# Editing a nanobody against a catfish cystatin

The target was a cystatin domain-containing protein from Siluroidei.

Target sequence: MCTTGIAGGWSEWMEVDDEVKKICLLLKPEAEKKTKRKFPVYLHLNYRRQVVAGSNYEMKVHVGNDSCLFLRVFQGLGPNAKLELQKAVVIPLPSIIIH

Starting nanobody, numbered sequentially along the chain: EVQLVESGGGVVQPGGSLRLSCAASGFEISINNMYWYRQAAGIERELIASIYPMSALYYVKSVKGRFTISRDNSENTMYLQMNSLRAEDTGLYYCAKGTERIRRPGSSSPDAPIYWGQGTLVTVSS

Co-folded model of the target and the binder:
Amino acid sequence: MCTTGIAGGWSEWMEVDDEVKKICLLLKPEAEKKTKRKFPVYLHLNYRRQVVAGSNYEMKVHVGNDSCLFLRVFQGLGPNAKLELQKAVVIPLPSIIIH
Amino acid sequence: EVQLVESGGGVVQPGGSLRLSCAASGFEISINNMYWYRQAAGIERELIASIYPMSALYYVKSVKGRFTISRDNSENTMYLQMNSLRAEDTGLYYCAKGTERIRRPGSSSPDAPIYWGQGTLVTVSS
């Protein structure tokens, strides 16, 4: 998968690969905590990246009932660049995406 | 069982290159924090490079621009390409796996790897 590498700009929305799917699953418990919801339906859609001092990621996950979980994730620089979930909100699907 | 096996060390002249490999089993390197450390005789291991999920990279100043960390997720193997080697790069090189992947809000604690390989020796001498 190519990234744009453009600092400050967002990449195109990209199909999730196996790595991103696993990352979205690792984030699920914290996303459920932040939204105070459980997501028995959790179908990865797409993601994009913005290079900053580190990276921001935005991820969309179909959570059923015509709803999408939008995640904003930050990964900083330095010797301990763990992923940090910064935003999790449930929004209506902007278009019909079936699986 | 987590296992890490380093290879690719050897004797090289200053200015030369080596490529180290770290074959991992028992976990997926793609979604874990992975590290290269080195240990010169008589001192503690020092971190030299890291690769994180989503391919974020970190290098200490002394190796930045000379060393490149990478991985092949299909082979579950991490690499360290070492170019422009110097005498001070001599030492045992270890790969290591971190234990925490998601930062809790407000936490700044560094990852402290507890899974290590056996090490591979790199000697840079004229």
């Amino acid at each position: 998968m190519c990234t744009t590498g453009i600092a400050g700009g967002w990449s195109e929305w990209m199909e999730v690969d196996d790595e991103v799917k696993k990352i979205c699953l690792l984030l699920k418990p914290e996303a459920e905590k932040k939204t105070k919801r459980k997501f028995p339906v959790y179908l990865h859609l797409n993601y994009r990246r913005q290079v900053v001092a580190g990276s921001n990621y935005e991820m969309k996950v179909h959570v059923g009932n015509d709803s999408c979980l939008f995640l904003r994730v930050f990964q900083g620089l330095g010797p301990n660049a763990k992923l940090e979930l910064q935003k999790a909100v449930v929004i209506p699907l902007p278009s019909i995406i079936i699986h | 069982e987590v296992q890490l096996v380093e290879s690719g060390g050897g004797v090289v002249q200053p200015g030369g290159s080596l490529r180290l490999s770290c074959a991992a089993s028992g976990f997926e390197i793609s979604i874990n924090n992975m590290y290269w450390y080195r240990q010169a005789a008589g001192i503690e291991r020092e971190l030299i490079a890291s690769i994180y999920p989503m391919s974020a990279l970190y290098y200490v100043k002394s190796v930045k621009g000379r060393f490149t960390i990478s991985r092949d997720n299909s082979e579950n193997t991490m690499y360290l390409q070492m170019n422009s080697l110097r005498a001070e790069d001599t030492g045992l090189y270890y790969c290591a796996k971190g234990t925490e992947r998601i930062r809790r809000p407000g936490s700044s604690s560094p990852d402290a790897p507890i899974y290590w390989g056996q090490g591979t020796l790199v000697t840079v001498s004229s």

All structures and binding outcomes here were computed, not measured.

## I31Y and P110M

Binder I31 lay against the target's helical K22, I23 and L26, while P110 grazed target N80. With tyrosine and methionine in their places, predicted affinity fell. No reliable pose emerged, though the ring may have been too bulky for the helix surface.

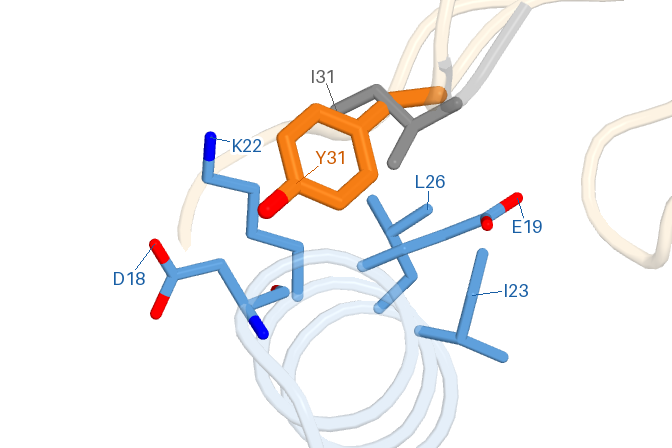
I31Y laid onto the parent's pose near target K22, I23 and L26, with the old side chain gray, the new one orange and target residues blue. Here and below, any dashes link polar atoms that lie close in one sampled model; the text counts only contacts that most of the models share.

## N33M

Binder N33, in marginal contact with target K82, became methionine. This was predicted to weaken binding. The candidate could not be placed confidently; perhaps a long, nonpolar side chain fitted poorly beside the target loop.

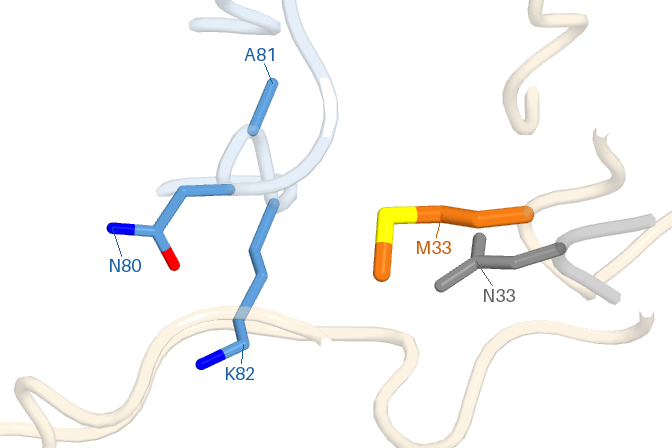
N33M beside target N80, A81 and K82.

## I102Y and S109L

In the binder's CDR3, I102 rested on target L26 and L27, and S109 brushed target K82. Enlarging both lowered predicted affinity and left the pose uncertain. The target's two leucines may suit an aliphatic partner better than tyrosine.

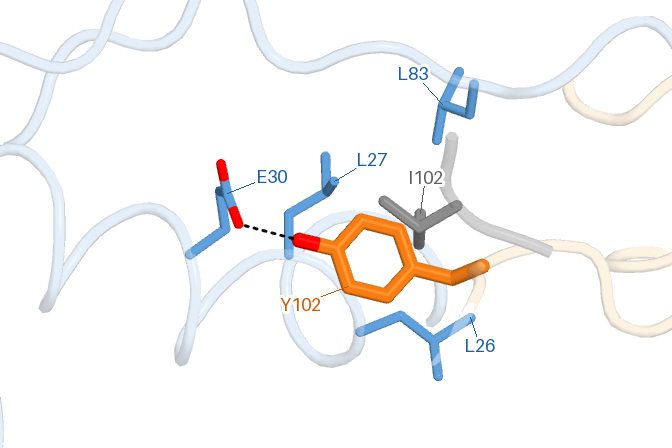
I102Y near target L26, L27, E30 and L83.

## Y35R, Y52E and A56R

Binder Y52 hydrogen-bonded to the target's G78 backbone and leaned on its A81. Binder Y35 skimmed target P79 and N80, and A56 skimmed target Q75. Charging all three positions was predicted to diminish binding sharply. No dependable pose remained, plausibly because charged groups replaced aromatic rings along an uncharged stretch of loop.

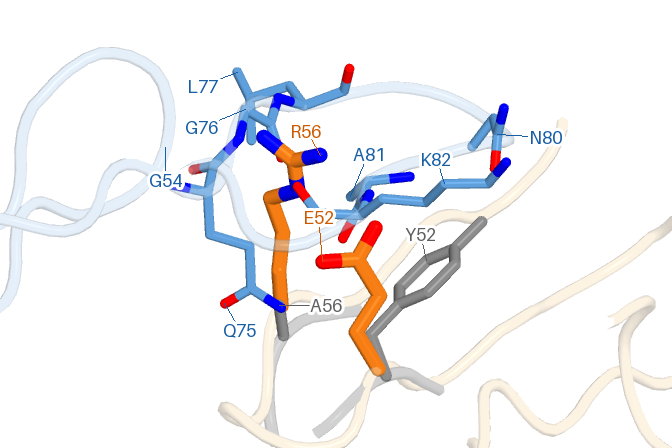
Y52E and A56R laid onto the parent's pose near target Q75, L77 and A81.

## R101W, P110S and D111H

Binder R101 touched target L26 and paired backbones with target L83. Binder P110 and D111 grazed target N80, with D111 also near K82. Predicted affinity fell for this candidate. Without a trustworthy pose, the contacts could not explain which edit mattered.

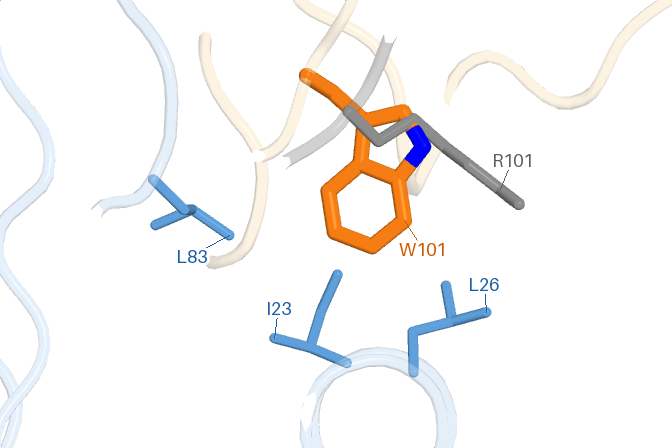
R101W near target I23, L26 and L83.

## E100Q and R103D

Binder E100 formed a salt bridge with target K82, while R103 lay along target K82 and E84 and bonded to the N80 and L83 backbones. The paired edits were predicted to weaken binding. The pose was unresolved, but aspartate near target E84 could have caused repulsion.

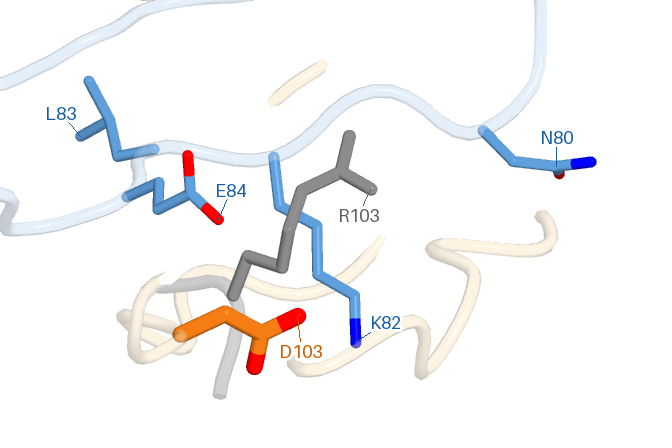
R103D beside target N80, K82, L83 and E84.

## M54V, G98K and R104V

Binder M54 sat against target V20 and Y57, its backbone bonding to E19 and Y57. Neither G98 nor R104 touched the target steadily. Predicted affinity rose, and this candidate became the parent sequence.

V54 kept methionine's contacts and V104 stayed free, while K98 hydrogen-bonded to target N80 and the P79 backbone. Binder E100 traded its salt bridge for contacts with target Q75 and L83. Lysine's reach into the loop was a plausible contributor, although no edit was tested alone.

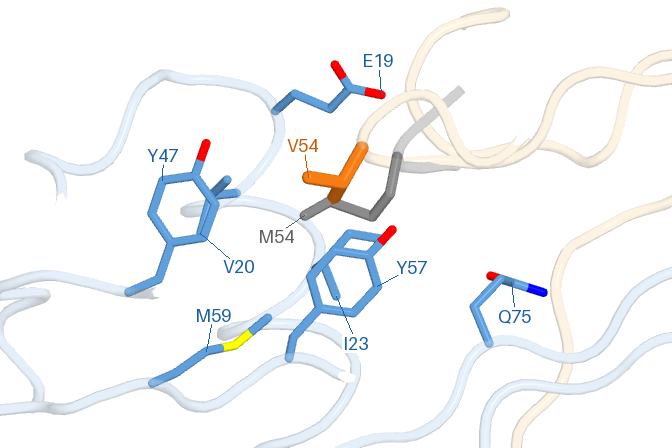
M54V among target E19, V20, I23, Y57 and M59.

## N32D, V54L and V104I

Of the three binder residues edited, only V54 had steady partners: target E19, V20 and Y57. Predicted affinity fell steeply, and no reliable pose was found. The contacts did not explain this, though a new charge at binder position 32 might have disturbed CDR1.

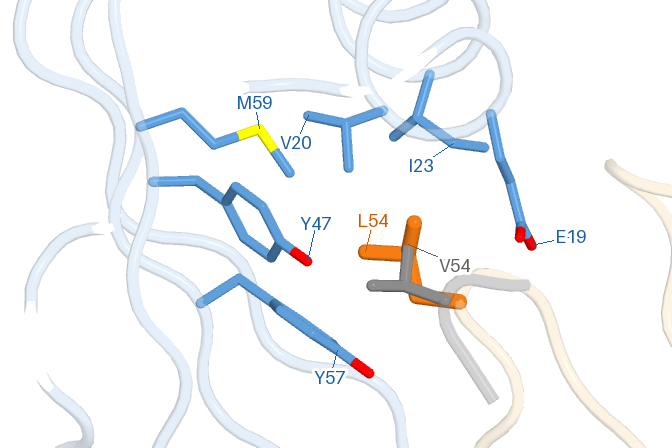
V54L near target E19, V20, I23 and Y57.

## P53S

Serine replaced binder P53, which had nestled against target I23. This single edit was predicted to weaken binding greatly. The pose became uncertain, suggesting that proline supplied both a nonpolar contact and a backbone restraint that shaped CDR2.

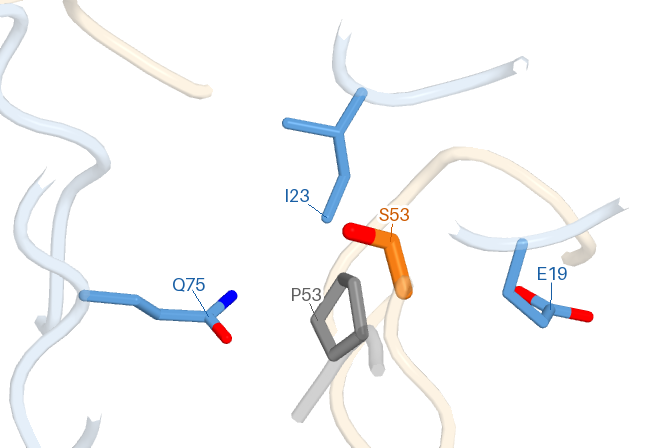
P53S beside target E19, I23 and Q75.

## S109V

Binder S109 made only glancing contact with target K82. Valine there was predicted to boost binding, and the edit joined the parent sequence.

V109 pressed against target K82 and hydrogen-bonded to it through its own backbone. Binder R103 gained backbone pairing with target L85, and V104 reached target E30. The branched side chain probably covered lysine's hydrocarbon stem and steadied CDR3.

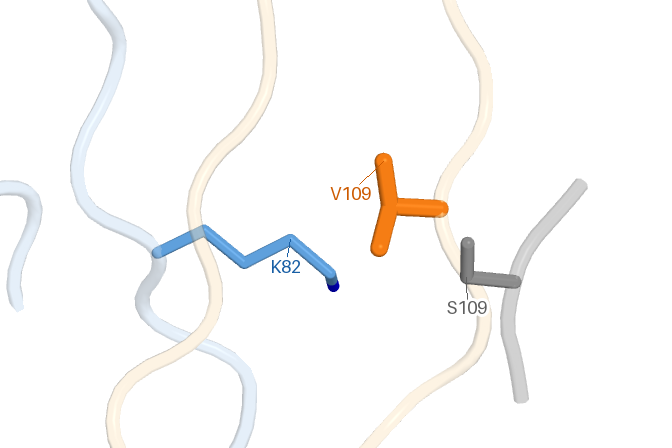
S109V beside target K82.

## S30T, Y52V and A56P

Binder S30 touched target E19, and Y52 contacted target Q75, L77, G78 and A81. Binder A56 lightly met several target strand residues. Together, the edits were predicted to diminish binding severely, leaving no credible pose. Losing tyrosine's ring and hydroxyl, or forcing another proline into CDR2, could have been responsible.

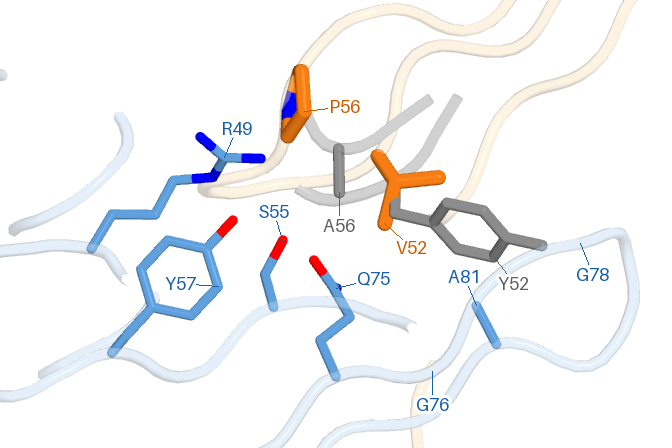
Y52V and A56P near target R49, Y57, Q75, G78 and A81.

## E100L

Binder E100 hydrogen-bonded to target Q75 and rested on L83. Leucine left predicted affinity about level, so the parent sequence stood. L100 kept the L83 contact but not the hydrogen bond. Elsewhere, added packing may have offset two further lost hydrogen bonds.

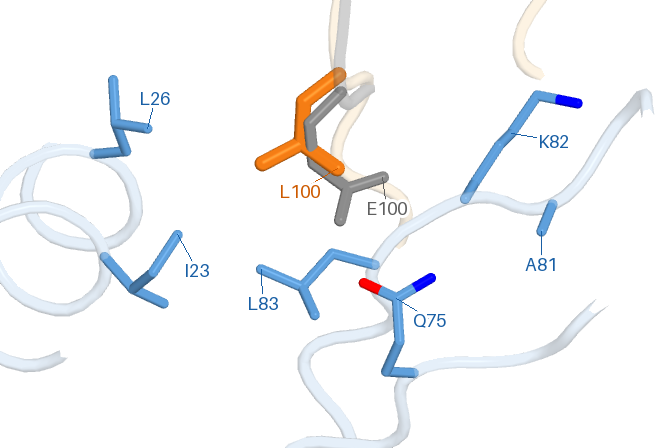
E100L near target Q75, K82 and L83.

## V54L and E100L

This candidate paired the same E100 edit with leucine at binder V54, a neighbor of target E19, V20 and Y57. Predicted affinity hardly moved, and neither edit was kept. L54 additionally reached target I23, while the hydrogen bonds lost with E100L were again absent. Leucine's acceptability here suggested that V54L alone had not caused the earlier steep fall.

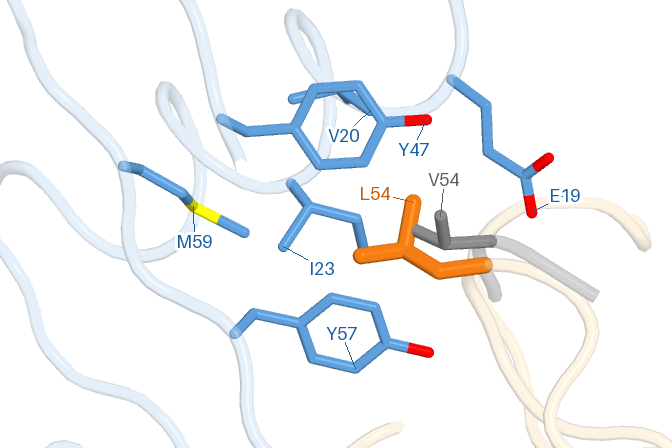
V54L among target E19, V20, I23 and Y57.

## V54M and S55G

Binder V54, against target V20 and Y57, returned to methionine, and S55, loosely beside target E19 and R49, became glycine. Predicted affinity rose, and both edits entered the parent sequence.

M54 spanned target V20, I23, Y57 and M59, while G55 remained peripheral. Flexible methionine may have filled the hydrophobic pocket between helix and strand as glycine eased the turn, but their contributions were not separated.

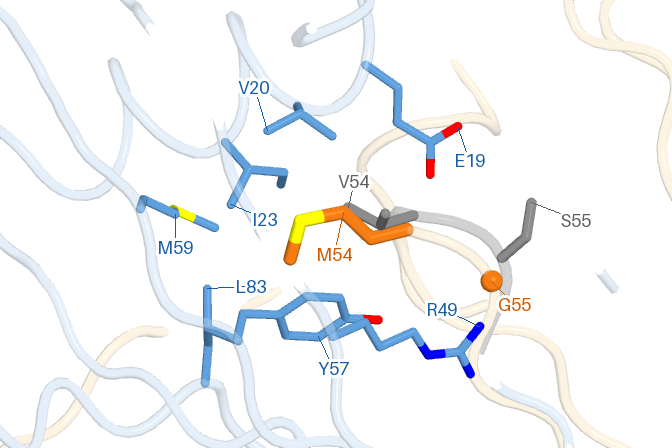
V54M and S55G near target V20, I23, R49, Y57 and M59.

## E28D

Binder E28 formed a salt bridge with target K22. Shortening it to aspartate left predicted binding essentially unchanged, and the parent sequence retained glutamate. The bridge survived, so charge seemed to matter more than length.

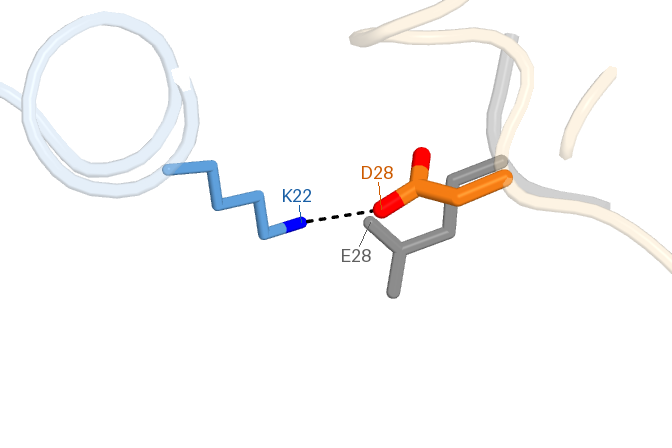
E28D beside target K22.

## L57Q, R101K and V104Y

Binder L57 brushed target L77, R101 paired backbones with target L83, and V104 touched target E30. These edits were predicted to diminish binding.

Y104 hydrogen-bonded to target E30 and reached K34, but K101 lost the backbone pairing and binder E100 lost its hold on target Q75 and L83. Gains at the edge apparently could not repay losses along the strand.

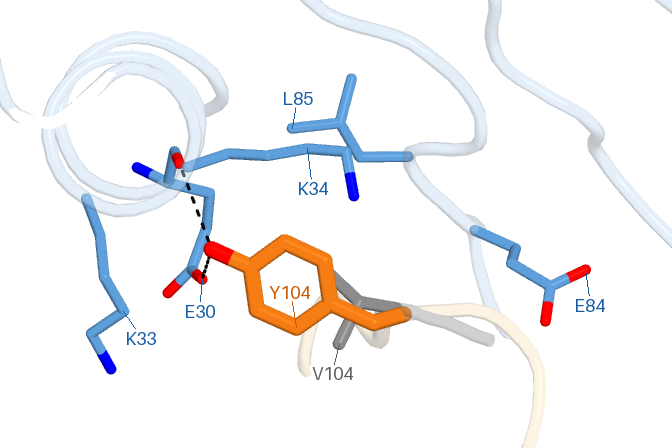
V104Y near target E30, K33 and K34.

## E28W, S30R and I102Y

Binder E28 paired with target K22, S30 met target E19, and I102 covered target L26, L27 and E30. With all three enlarged, predicted affinity fell sharply. No pose was convincing; crowding along the helix and removal of the salt bridge were both possible causes.

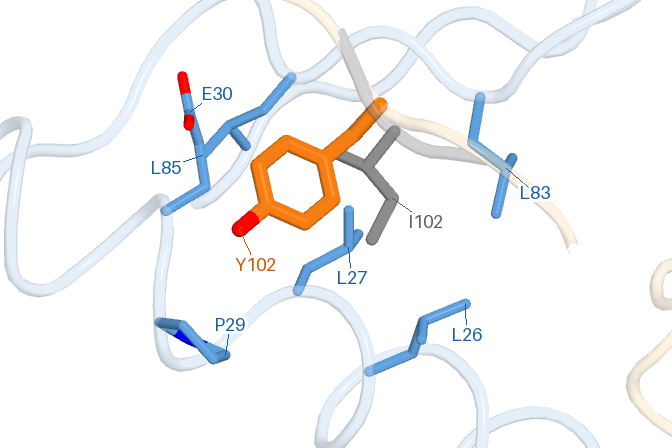
I102Y near target L26, L27, E30 and L85.

## N33D, G55L and V109T

Binder N33 bonded to the target's A81 backbone, G55 skirted target E19, R49 and Y57, and V109 held target K82. The candidate was predicted to weaken binding substantially and lacked a reliable pose. Leucine may have strained the CDR2 turn, or the two more polar replacements may have suited the target loop poorly.

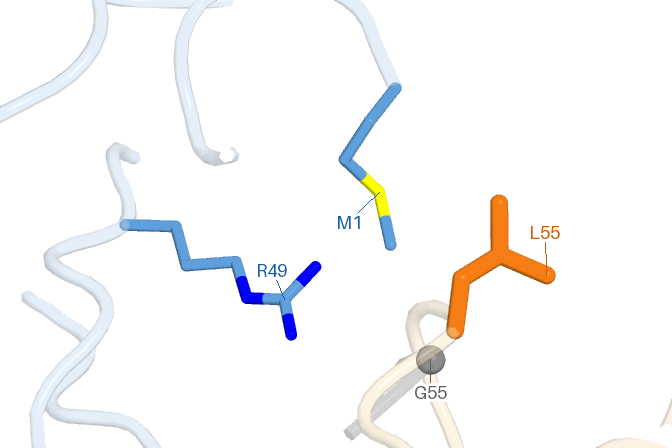
G55L laid onto the parent's pose near target M1 and R49.

## N33S and I102V

These edits shortened binder N33, bonded to target A81, and I102, seated on target L26, L27 and E30. Predicted affinity fell. V102 kept the same partners, but S33 lost steady contact, and binder Y35, E100 and V109 each lost a hydrogen bond. Serine may have been too short to support this network, though valine could have contributed.

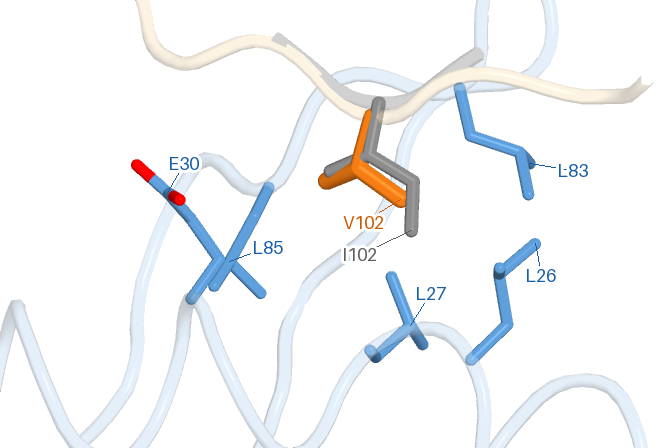
I102V near target L26, L27 and E30.

## The resulting design

The best design carried S55G, G98K, R104V and S109V, with position 54 back at methionine. Its predicted affinity was far above the start's, and its interface was modelled with confidence.

Final sequence: EVQLVESGGGVVQPGGSLRLSCAASGFEISINNMYWYRQAAGIERELIASIYPMGALYYVKSVKGRFTISRDNSENTMYLQMNSLRAEDTGLYYCAKKTERIRVPGSSVPDAPIYWGQGTLVTVSS

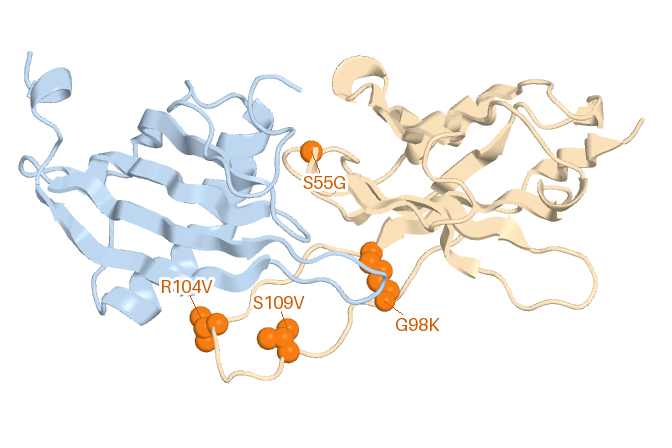
The final complex, with the target pale blue, the binder pale orange and side chains differing from the start as orange spheres.

## What this target wants from a binder

Along the target helix, the predictions favored moderately sized nonpolar binder residues: I31 and P53 against target I23, I102 over target L26 and L27, and M54, with glycine next to it, in the pocket by target Y57 and M59. Either acidic residue served at binder position 28, opposite target K22.

At the target's loop and strand from Q75 to L85, they favored binder tyrosines at 35 and 52, hydrogen bonds from N33 and K98, valine at 109, and backbone pairing through R101 and R103. Position 100 accepted glutamate or leucine.

The predictions argued against replacing binder P53 with serine or N33 with methionine. Less certainly, because the edits came in groups, they also disfavored aromatics at 31, 101 or 102, losing Y52, an acid at 103, and a bulky or rigid residue at 55 or 56.